# Substitutions in a nanobody against a restriction enzyme domain protein

The target is a bacterial type I restriction enzyme R protein N-terminal domain-containing protein.

Target sequence: MTKSHRPPILKPDETYTFRKYFELRFAPADILQELGVNLTRGTIDWPVSNNQISRLIDLKERLEEAMQRVSLTSEAARREVLIAPILLEVAHITESKINIEYPIEINQFLRGDLDYYLQSQHQVLVVEAKHADLTRGFTQLAVELIALDQWVEGDEPILYGAVTTGDIWQFGSFQRENKLITQDLMLYRVPTDLEMLMQILVGILT

Starting nanobody, numbered sequentially along the chain: DVQLQASGGGSVQAGGSLRLSCVASQNIDNFNNMGWYRQVPGSQRERVALIFARFTIYAGSVEGRFTISRDNAKNSIYLQMNNLKPEDSAVYYCRANRRKSYWGQGTQVTVSS

Co-folded model of the target and the binder:
Amino acid sequence: MTKSHRPPILKPDETYTFRKYFELRFAPADILQELGVNLTRGTIDWPVSNNQISRLIDLKERLEEAMQRVSLTSEAARREVLIAPILLEVAHITESKINIEYPIEINQFLRGDLDYYLQSQHQVLVVEAKHADLTRGFTQLAVELIALDQWVEGDEPILYGAVTTGDIWQFGSFQRENKLITQDLMLYRVPTDLEMLMQILVGILT
Amino acid sequence: DVQLQASGGGSVQAGGSLRLSCVASQNIDNFNNMGWYRQVPGSQRERVALIFARFTIYAGSVEGRFTISRDNAKNSIYLQMNNLKPEDSAVYYCRANRRKSYWGQGTQVTVSS
Repeated sequence: MTKSHRPPILKPDETYTFRKYFELRFAPADILQELGVNLTRGTIDWPVSNNQISRLIDLKERLEEAMQRVSLTSEAARREVLIAPILLEVAHITESKINIEYPIEINQFLRGDLDYYLQSQHQVLVVEAKHADLTRGFTQLAVELIALDQWVEGDEPILYGAVTTGDIWQFGSFQRENKLITQDLMLYRVPTDLEMLMQILVGILT
Repeated sequence: DVQLQASGGGSVQAGGSLRLSCVASQNIDNFNNMGWYRQVPGSQRERVALIFARFTIYAGSVEGRFTISRDNAKNSIYLQMNNLKPEDSAVYYCRANRRKSYWGQGTQVTVSS
């Protein structure tokens, strides 16, 4: 393989938290390539659940009310009233454990907290919350998936994650053997696309 | 599963050199995380040197004296240990990670005064 001759982005003597990757001003693909991973954008056939979501109407009404009553200018507000209610319902349906601010430390390039880390019997899911800028937020999610690949021992060939402002969700996947992150072309809006969003989140964890 | 075979340990006087080898049972071209660890009886394994993506990372106690490398054509990683000290005495284990950690059986390094 022909070696790349672009200047290095990551400095060997520095520490990079997951959040620091959000702040880097380089192309996401170039950042990820320095971590040994390729990035592509495409349509992904997500594992979509056919489960009946008995509390979907109640969840939708709660989210709509929160959007009317809560100032959503901060990540914290979005996490409390939009993201957490969705993930708690997903955890209920899938019997998953949900960890909030889950610490991971692999090495100096891969360390920090995962905003939400869900574990079911056979699968895991990481969700990264942002108040804005899902484009740069996806770079941070991708690095978190790379870290999770080193953290989770098992036979799962693909790891999944999402970056979200609460009202807009974007998914990504990491094909572990191929070292390939795929950024989904689709965005899912809350509450408009809530049913499909829930079926995808549940499907990932079942 | 990947099997790792470590070799190259032995006894050497302080100031000497050794080269450890670790041969994988599979092609290692796509491995992103490989390294060497060491363990003294009664202690936890500690990381000595790591190849992660395009980077090499060393424990402070060995930086400047040890060099990790890989040869993908031979499915091998190496640890060149120079200017050895008695505190480097340990069992050295190679590790490769791809969805799981795979460990070699270890090779003893003994450095006498």

Every structure and change in binding here is a prediction, not a measurement.

## Step 1

Q: The binder's Leu50 (CDR2) grazes target Asn107, and its Lys100 (CDR3) grazes target Glu153 and Asp155. True or false: L50Y with K100R would boost affinity.

A: True, predicted affinity rises, and both enter the working design. Tyr50 packs against and hydrogen-bonds to target Asn107, while Arg100 forms a salt bridge with target Asp155. Either could explain the gain.

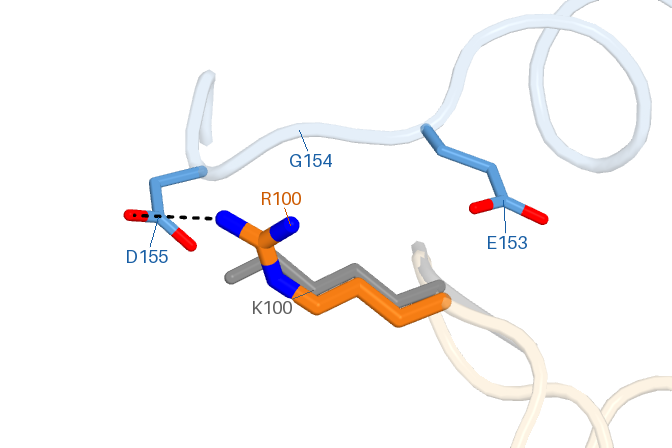
K100R beside target Glu153, Gly154 and Asp155, with the old side chain gray, the new one orange and target residues blue. Only one of the repeated predictions is pictured each time, with dashes for its possible hydrogen bonds; the text follows the consensus of the predictions, so the two can differ.

## Step 2

Q: Binder Ile57 (CDR2) rests on target Asn107, Gln108 and Phe109. Binder Arg99 (CDR3) contacts target Arg176 and hydrogen-bonds to the target backbone at Gly154 and Asp155. Is I57S with R99L enhancing, neutral or detrimental?

A: Detrimental in the prediction, so both are dropped. Ser57 only brushes target Gln108, and Leu99 loses the Asp155 bond. Both losses may contribute.

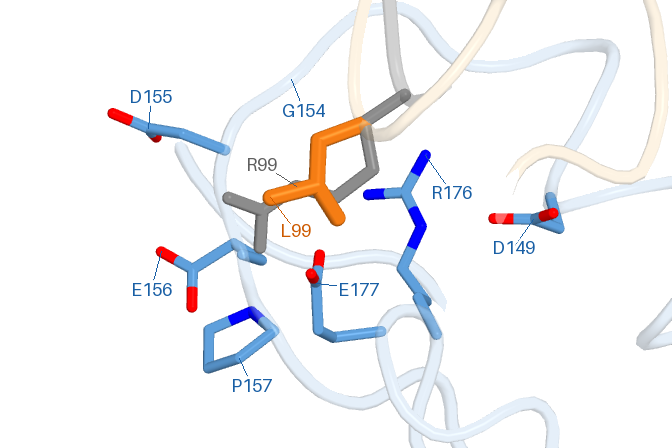
R99L near target Gly154, Asp155 and Arg176.

## Step 3

Q: In CDR1, Asn30's backbone bonds to target Lys179, while Asn32 bonds to target Asp149 and contacts Gln150. In CDR2, Arg54 touches target Pro8 and pairs with Glu34. Should I worry about N30Y, N32K and R54N?

A: Yes, predicted binding is far worse, and none is kept. The binder cannot be placed reliably, so contacts offer no explanation, though removing Arg54's charge may matter.

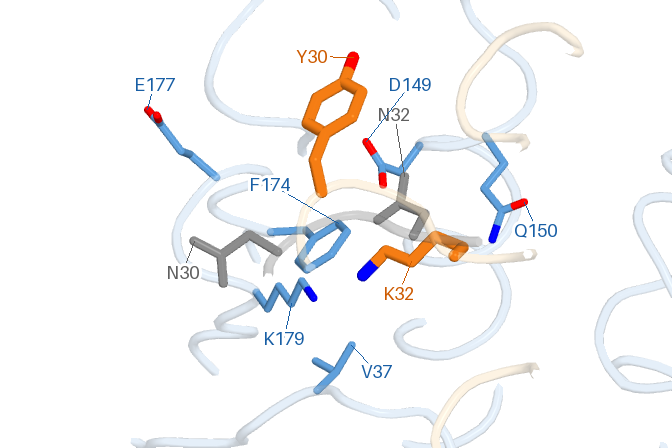
N32K and N30Y near target Asp149, Gln150 and Lys179.

## Step 4

Q: Binder Ile57 lies against target Asn107, Gln108 and Phe109. True or false: I57F alone would strengthen binding.

A: False; predicted affinity falls, and isoleucine stays. Phenylalanine touches the same residues, so the contacts do not explain the decline.

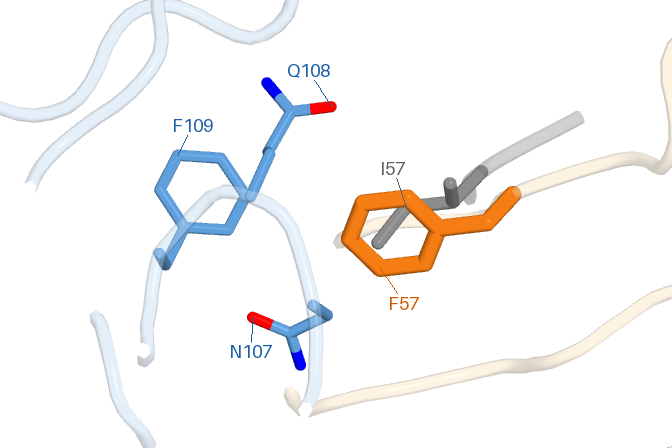
I57F beside target Asn107, Gln108 and Phe109.

## Step 5

Q: Binder Phe55 (CDR2) sits against target Leu10, Pro12 and Phe109. Binder Arg99 holds target Gly154, Asp155 and Arg176, and binder Arg100 pairs with Asp155. How would you classify F55V, R99A and R100N together?

A: Strongly detrimental to predicted affinity, and all are discarded. No dependable binding geometry emerges. Losing an aromatic ring and positive charge facing an acidic loop plausibly removes too much support.

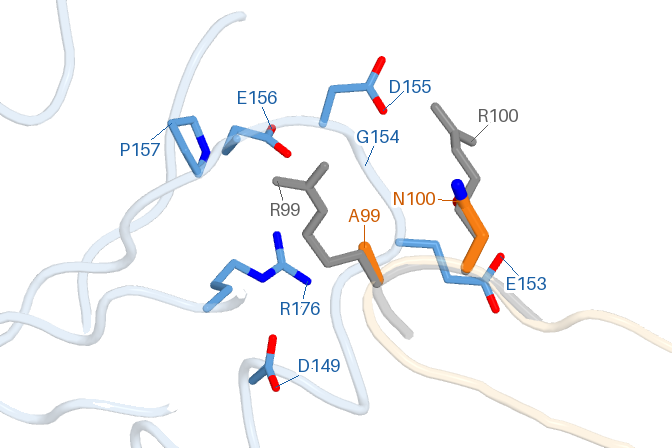
R99A and R100N, laid onto the earlier design's pose, near target Gly154, Asp155 and Arg176.

## Step 6

Q: In CDR2, Ala53 contacts target Leu35, and Phe55 covers target Leu10, Pro12 and Phe109. Is A53L with F55Y cause for concern?

A: Yes, binding is predicted to weaken sharply, so neither stays. The binder's placement is uncertain; the added bulk or hydroxyl may not suit this nonpolar patch.

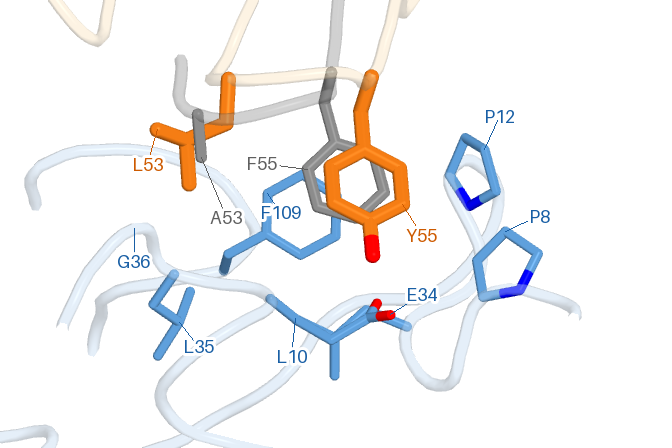
F55Y and A53L near target Leu10, Pro12, Leu35 and Phe109.

## Step 7

Q: Binder Asn97 (CDR3) scarcely reaches target Gln150. True or false: N97H would raise affinity.

A: True, computed affinity goes up, and His97 joins the working design. It packs against target Gln150, suggesting that the ring fills space asparagine leaves open. Nearby, binder Asn32 trades its bond to target Asp149 for one to the Leu35 backbone.

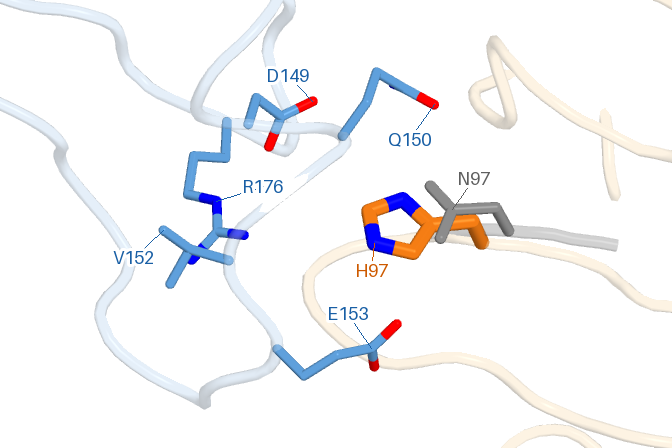
N97H beside target Asp149 and Gln150.

## Step 8

Q: Binder Asn30 skims target Glu177 and Lys179, and binder Ile57 contacts target Asn107 and Gln108. Binder Arg99 bonds to target Gly154 and Asp155 and now pairs with Glu177. Are N30E, I57V and R99Y together enhancing, neutral or detrimental?

A: Highly detrimental, as modelled, and all are dropped. Glu30 puts negative charge beside target Glu177, Val57 packs only against target Gln108, and Tyr99 loses those bonds and the salt bridge. Repulsion and lost contacts probably add up.

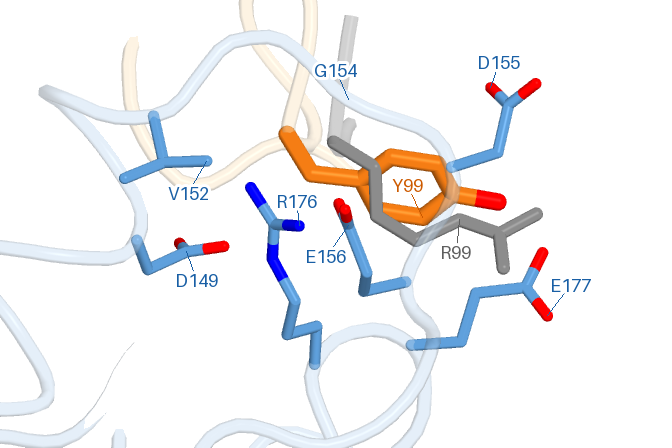
R99Y near target Gly154, Asp155, Arg176 and Glu177.

## Step 9

Q: In CDR2, Tyr50 hydrogen-bonds to target Asn107, and Phe52 nestles against target Leu35, Phe109 and Leu110. Should Y50G with F52Y worry me?

A: Yes, binding is predicted to worsen, and neither is retained. Gly50 makes no lasting contact, and Tyr52 packs only against target Leu110. The missing bond and reduced hydrophobic packing are likely costs.

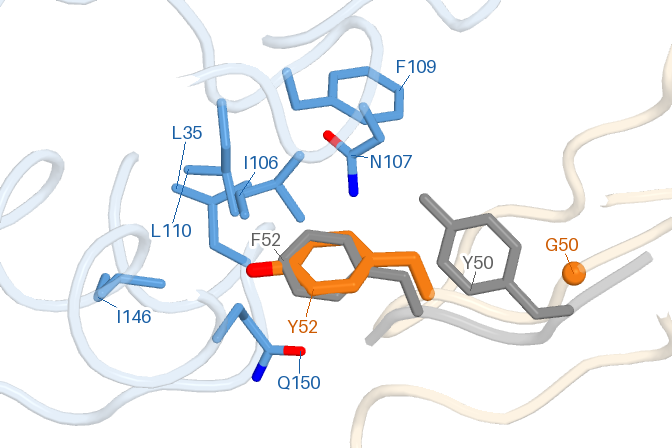
F52Y and Y50G near target Leu35, Asn107 and Leu110.

## Step 10

Q: Binder Phe31 (CDR1) brushes target Lys179, while binder Arg100 contacts target Gly154 and pairs with Asp155. True or false: F31L with R100N would improve affinity.

A: False; predicted affinity drops, and the pair is set aside. The binder shifts, with Leu31 touching target Val37 and Lys179 and bonding through its backbone to Gln150. Asn100 cannot form the salt bridge, which may help offset those gains.

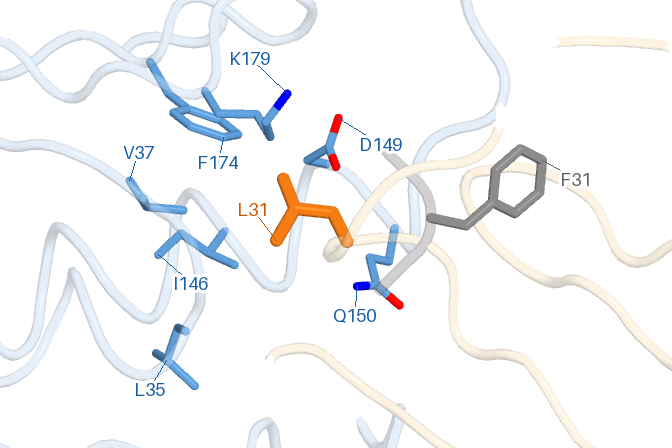
F31L, with the old binder laid onto the new pose, near target Val37, Gln150 and Lys179.

## Step 11

Q: In CDR1, Asn32 bonds to target Leu35's backbone and touches Lys179, while Asn33 bonds to target Gln150. Binder Ile57 contacts target Asn107 and Gln108. How would you classify N32S, N33S and I57F together?

A: Enhancing, by prediction, and all are carried forward. Both serines hydrogen-bond to target Gln150, Phe57 adds target Phe109, and the backbones of binder Asp29 and Phe31 bond to target Lys179. Since I57F alone fares worse in step 4, its value seems to depend on context, or the serines outweigh its cost.

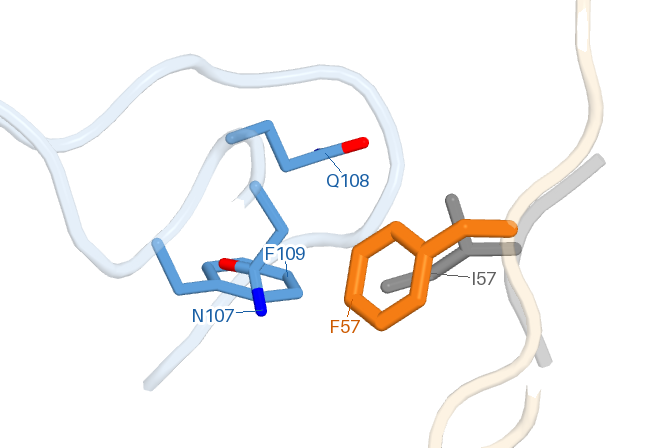
I57F alongside target Asn107, Gln108 and Phe109.

## Step 12

Q: The binder's Asp29 (CDR1) bonds through its backbone to target Lys179, its Ala53 touches target Leu35, and its Arg100 pairs with target Asp155. Should I be uneasy about D29N, A53L and R100Y?

A: Yes, predicted binding is much weaker, so none stays. Asn29 loses steady contact, while Leu53 still meets target Leu35. Tyr100 packs along target Glu153 to Asp155 and hydrogen-bonds to Asp155, but that may not replace the charge pairing.

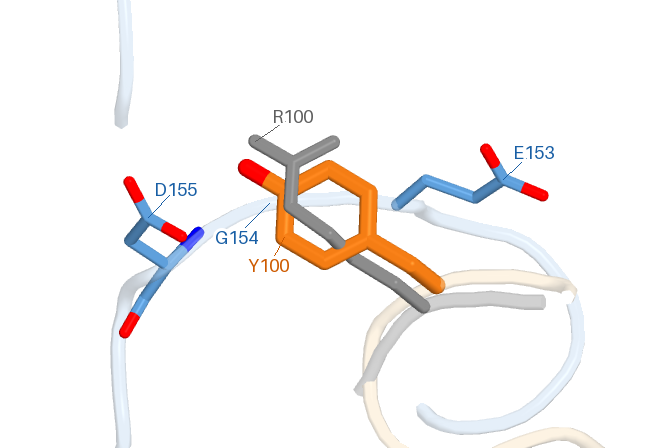
R100Y beside target Glu153, Gly154 and Asp155.

## Step 13

Q: Binder Phe31's backbone bonds to target Lys179, and binder Ser32 bonds to target Gln150. True or false: F31W with S32T would tighten binding.

A: False; modelled affinity declines, and both are dropped. Trp31 only grazes target Lys179, and Thr32 rests on target Gly36 and Lys179. The hydrogen bonds disappear, perhaps because larger side chains displace the loop.

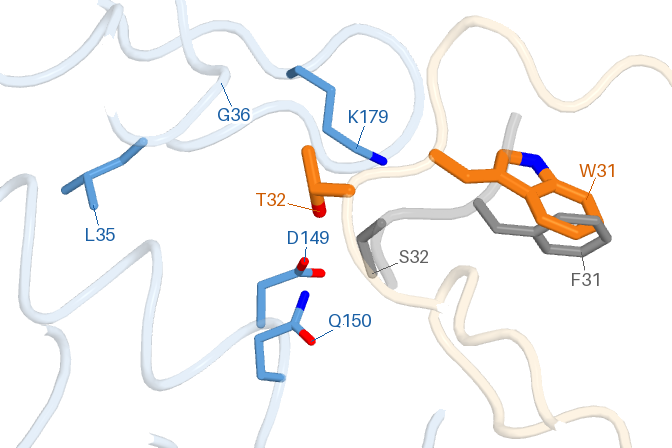
S32T and F31W near target Gly36, Gln150 and Lys179.

## Step 14

Q: Binder His97 packs against target Asp149 and Gln150 and bonds to Asp149's backbone. Binder Arg100 pairs with target Asp155. Is reverting both, with H97N and R100K, enhancing, neutral or detrimental?

A: Detrimental to predicted affinity, so the working design stands. Lys100 keeps the salt bridge, but Asn97 hardly reaches either target residue, making histidine's loss the likelier cause.

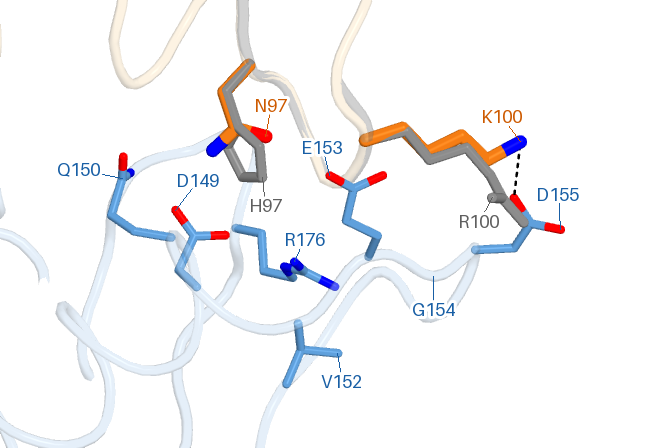
H97N and R100K near target Asp149, Gln150 and Asp155.

## Step 15

Q: Binder Phe52 contacts target Leu35, Leu110, Ile146 and Gln150, while binder Phe57 covers target Asn107 to Phe109. Need I worry about F52I with F57V?

A: Yes, binding is expected to fall steeply, and both are rejected. The model finds no trustworthy arrangement of the complex. Smaller, branched side chains may fail to cover the surface the rings do.

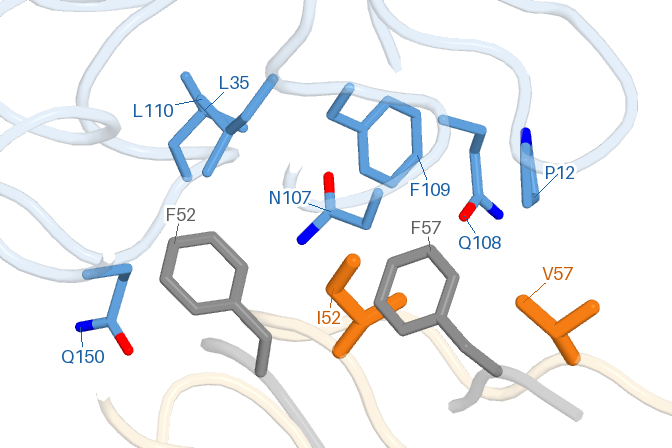
F52I and F57V near target Leu35, Asn107, Phe109 and Leu110.

## Step 16

Q: Binder Arg100 forms a salt bridge with target Asp155. True or false: R100K alone would boost affinity.

A: False; predicted affinity stays about level, and arginine remains. Lysine packs against target Asp155 and preserves the bridge, so either positive side chain seems adequate. This points to H97N as the cost in step 14 and, less directly, to L50Y as the gain in step 1.

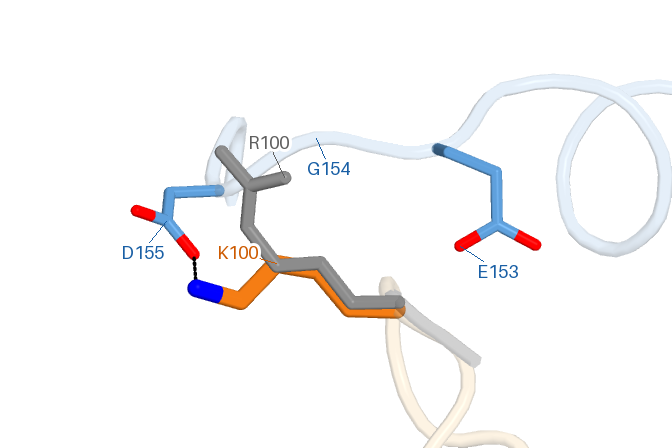
R100K beside target Glu153, Gly154 and Asp155.

## Step 17

Q: Binder Phe57 lies across target Asn107 to Phe109, and binder His97 engages target Asp149 and Gln150. How would you classify F57S with H97Q?

A: Severely detrimental in the prediction, and neither is adopted. Ser57 has no stable contact, and Gln97 merely skims target Gln150. Binder Arg98 also loses its salt bridge to target Glu177. Weakening separate patches at once probably explains the large drop.

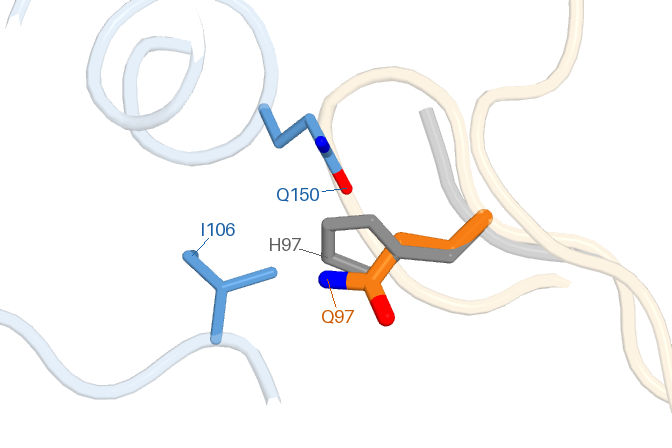
H97Q, with the old binder laid onto the new pose, shown with target Ile106 and Gln150.

## What this target wants

The best design comes from step 11 and carries N32S, N33S, L50Y, I57F, N97H and K100R. It is predicted to bind far better than the start, with a confidently modelled interface.

Final sequence: DVQLQASGGGSVQAGGSLRLSCVASQNIDNFSSMGWYRQVPGSQRERVAYIFARFTFYAGSVEGRFTISRDNAKNSIYLQMNNLKPEDSAVYYCRAHRRRSYWGQGTQVTVSS

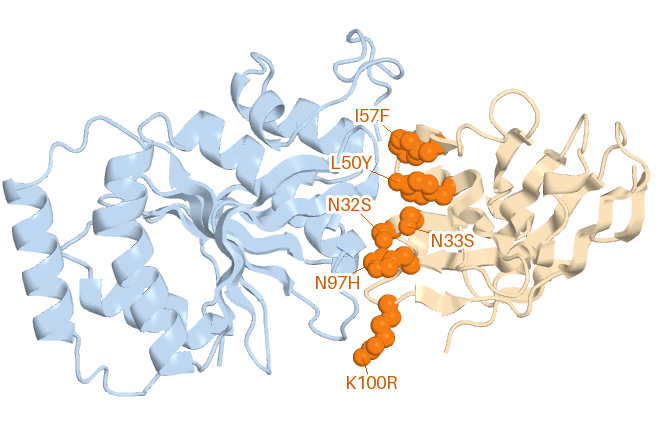
The final complex, with the target pale blue, the binder pale orange and side chains that differ from the start as orange spheres.

In CDR2, the predictions favor aromatic packing: Phe52 against target Leu35, Leu110 and Ile146, Phe55 against target Leu10 and Phe109, and Tyr50 hydrogen-bonded to target Asn107. Binder position 57 suits a sizeable hydrophobic residue, with phenylalanine succeeding only in the design that also has His97 and the CDR1 serines. Binder Ala53 stays small beside target Leu35, and binder Arg54 pairs with target Glu34.

In CDR3, they favor His97 against target Asp149 and Gln150, followed by positive charges: Arg98 and Arg99 for target Glu177, and arginine or lysine at 100 for target Asp155. In CDR1, they favor small polar residues at 32 and 33 that bond to target Gln150, with the loop's backbone holding target Lys179.

The predictions disfavor negative charge near target Glu177, uncharged residues at binder positions 99 and 100, shrinking the CDR2 aromatics, and added bulk at binder positions 31, 32 or 53. These cautions come from combined substitutions, so each position's share remains uncertain.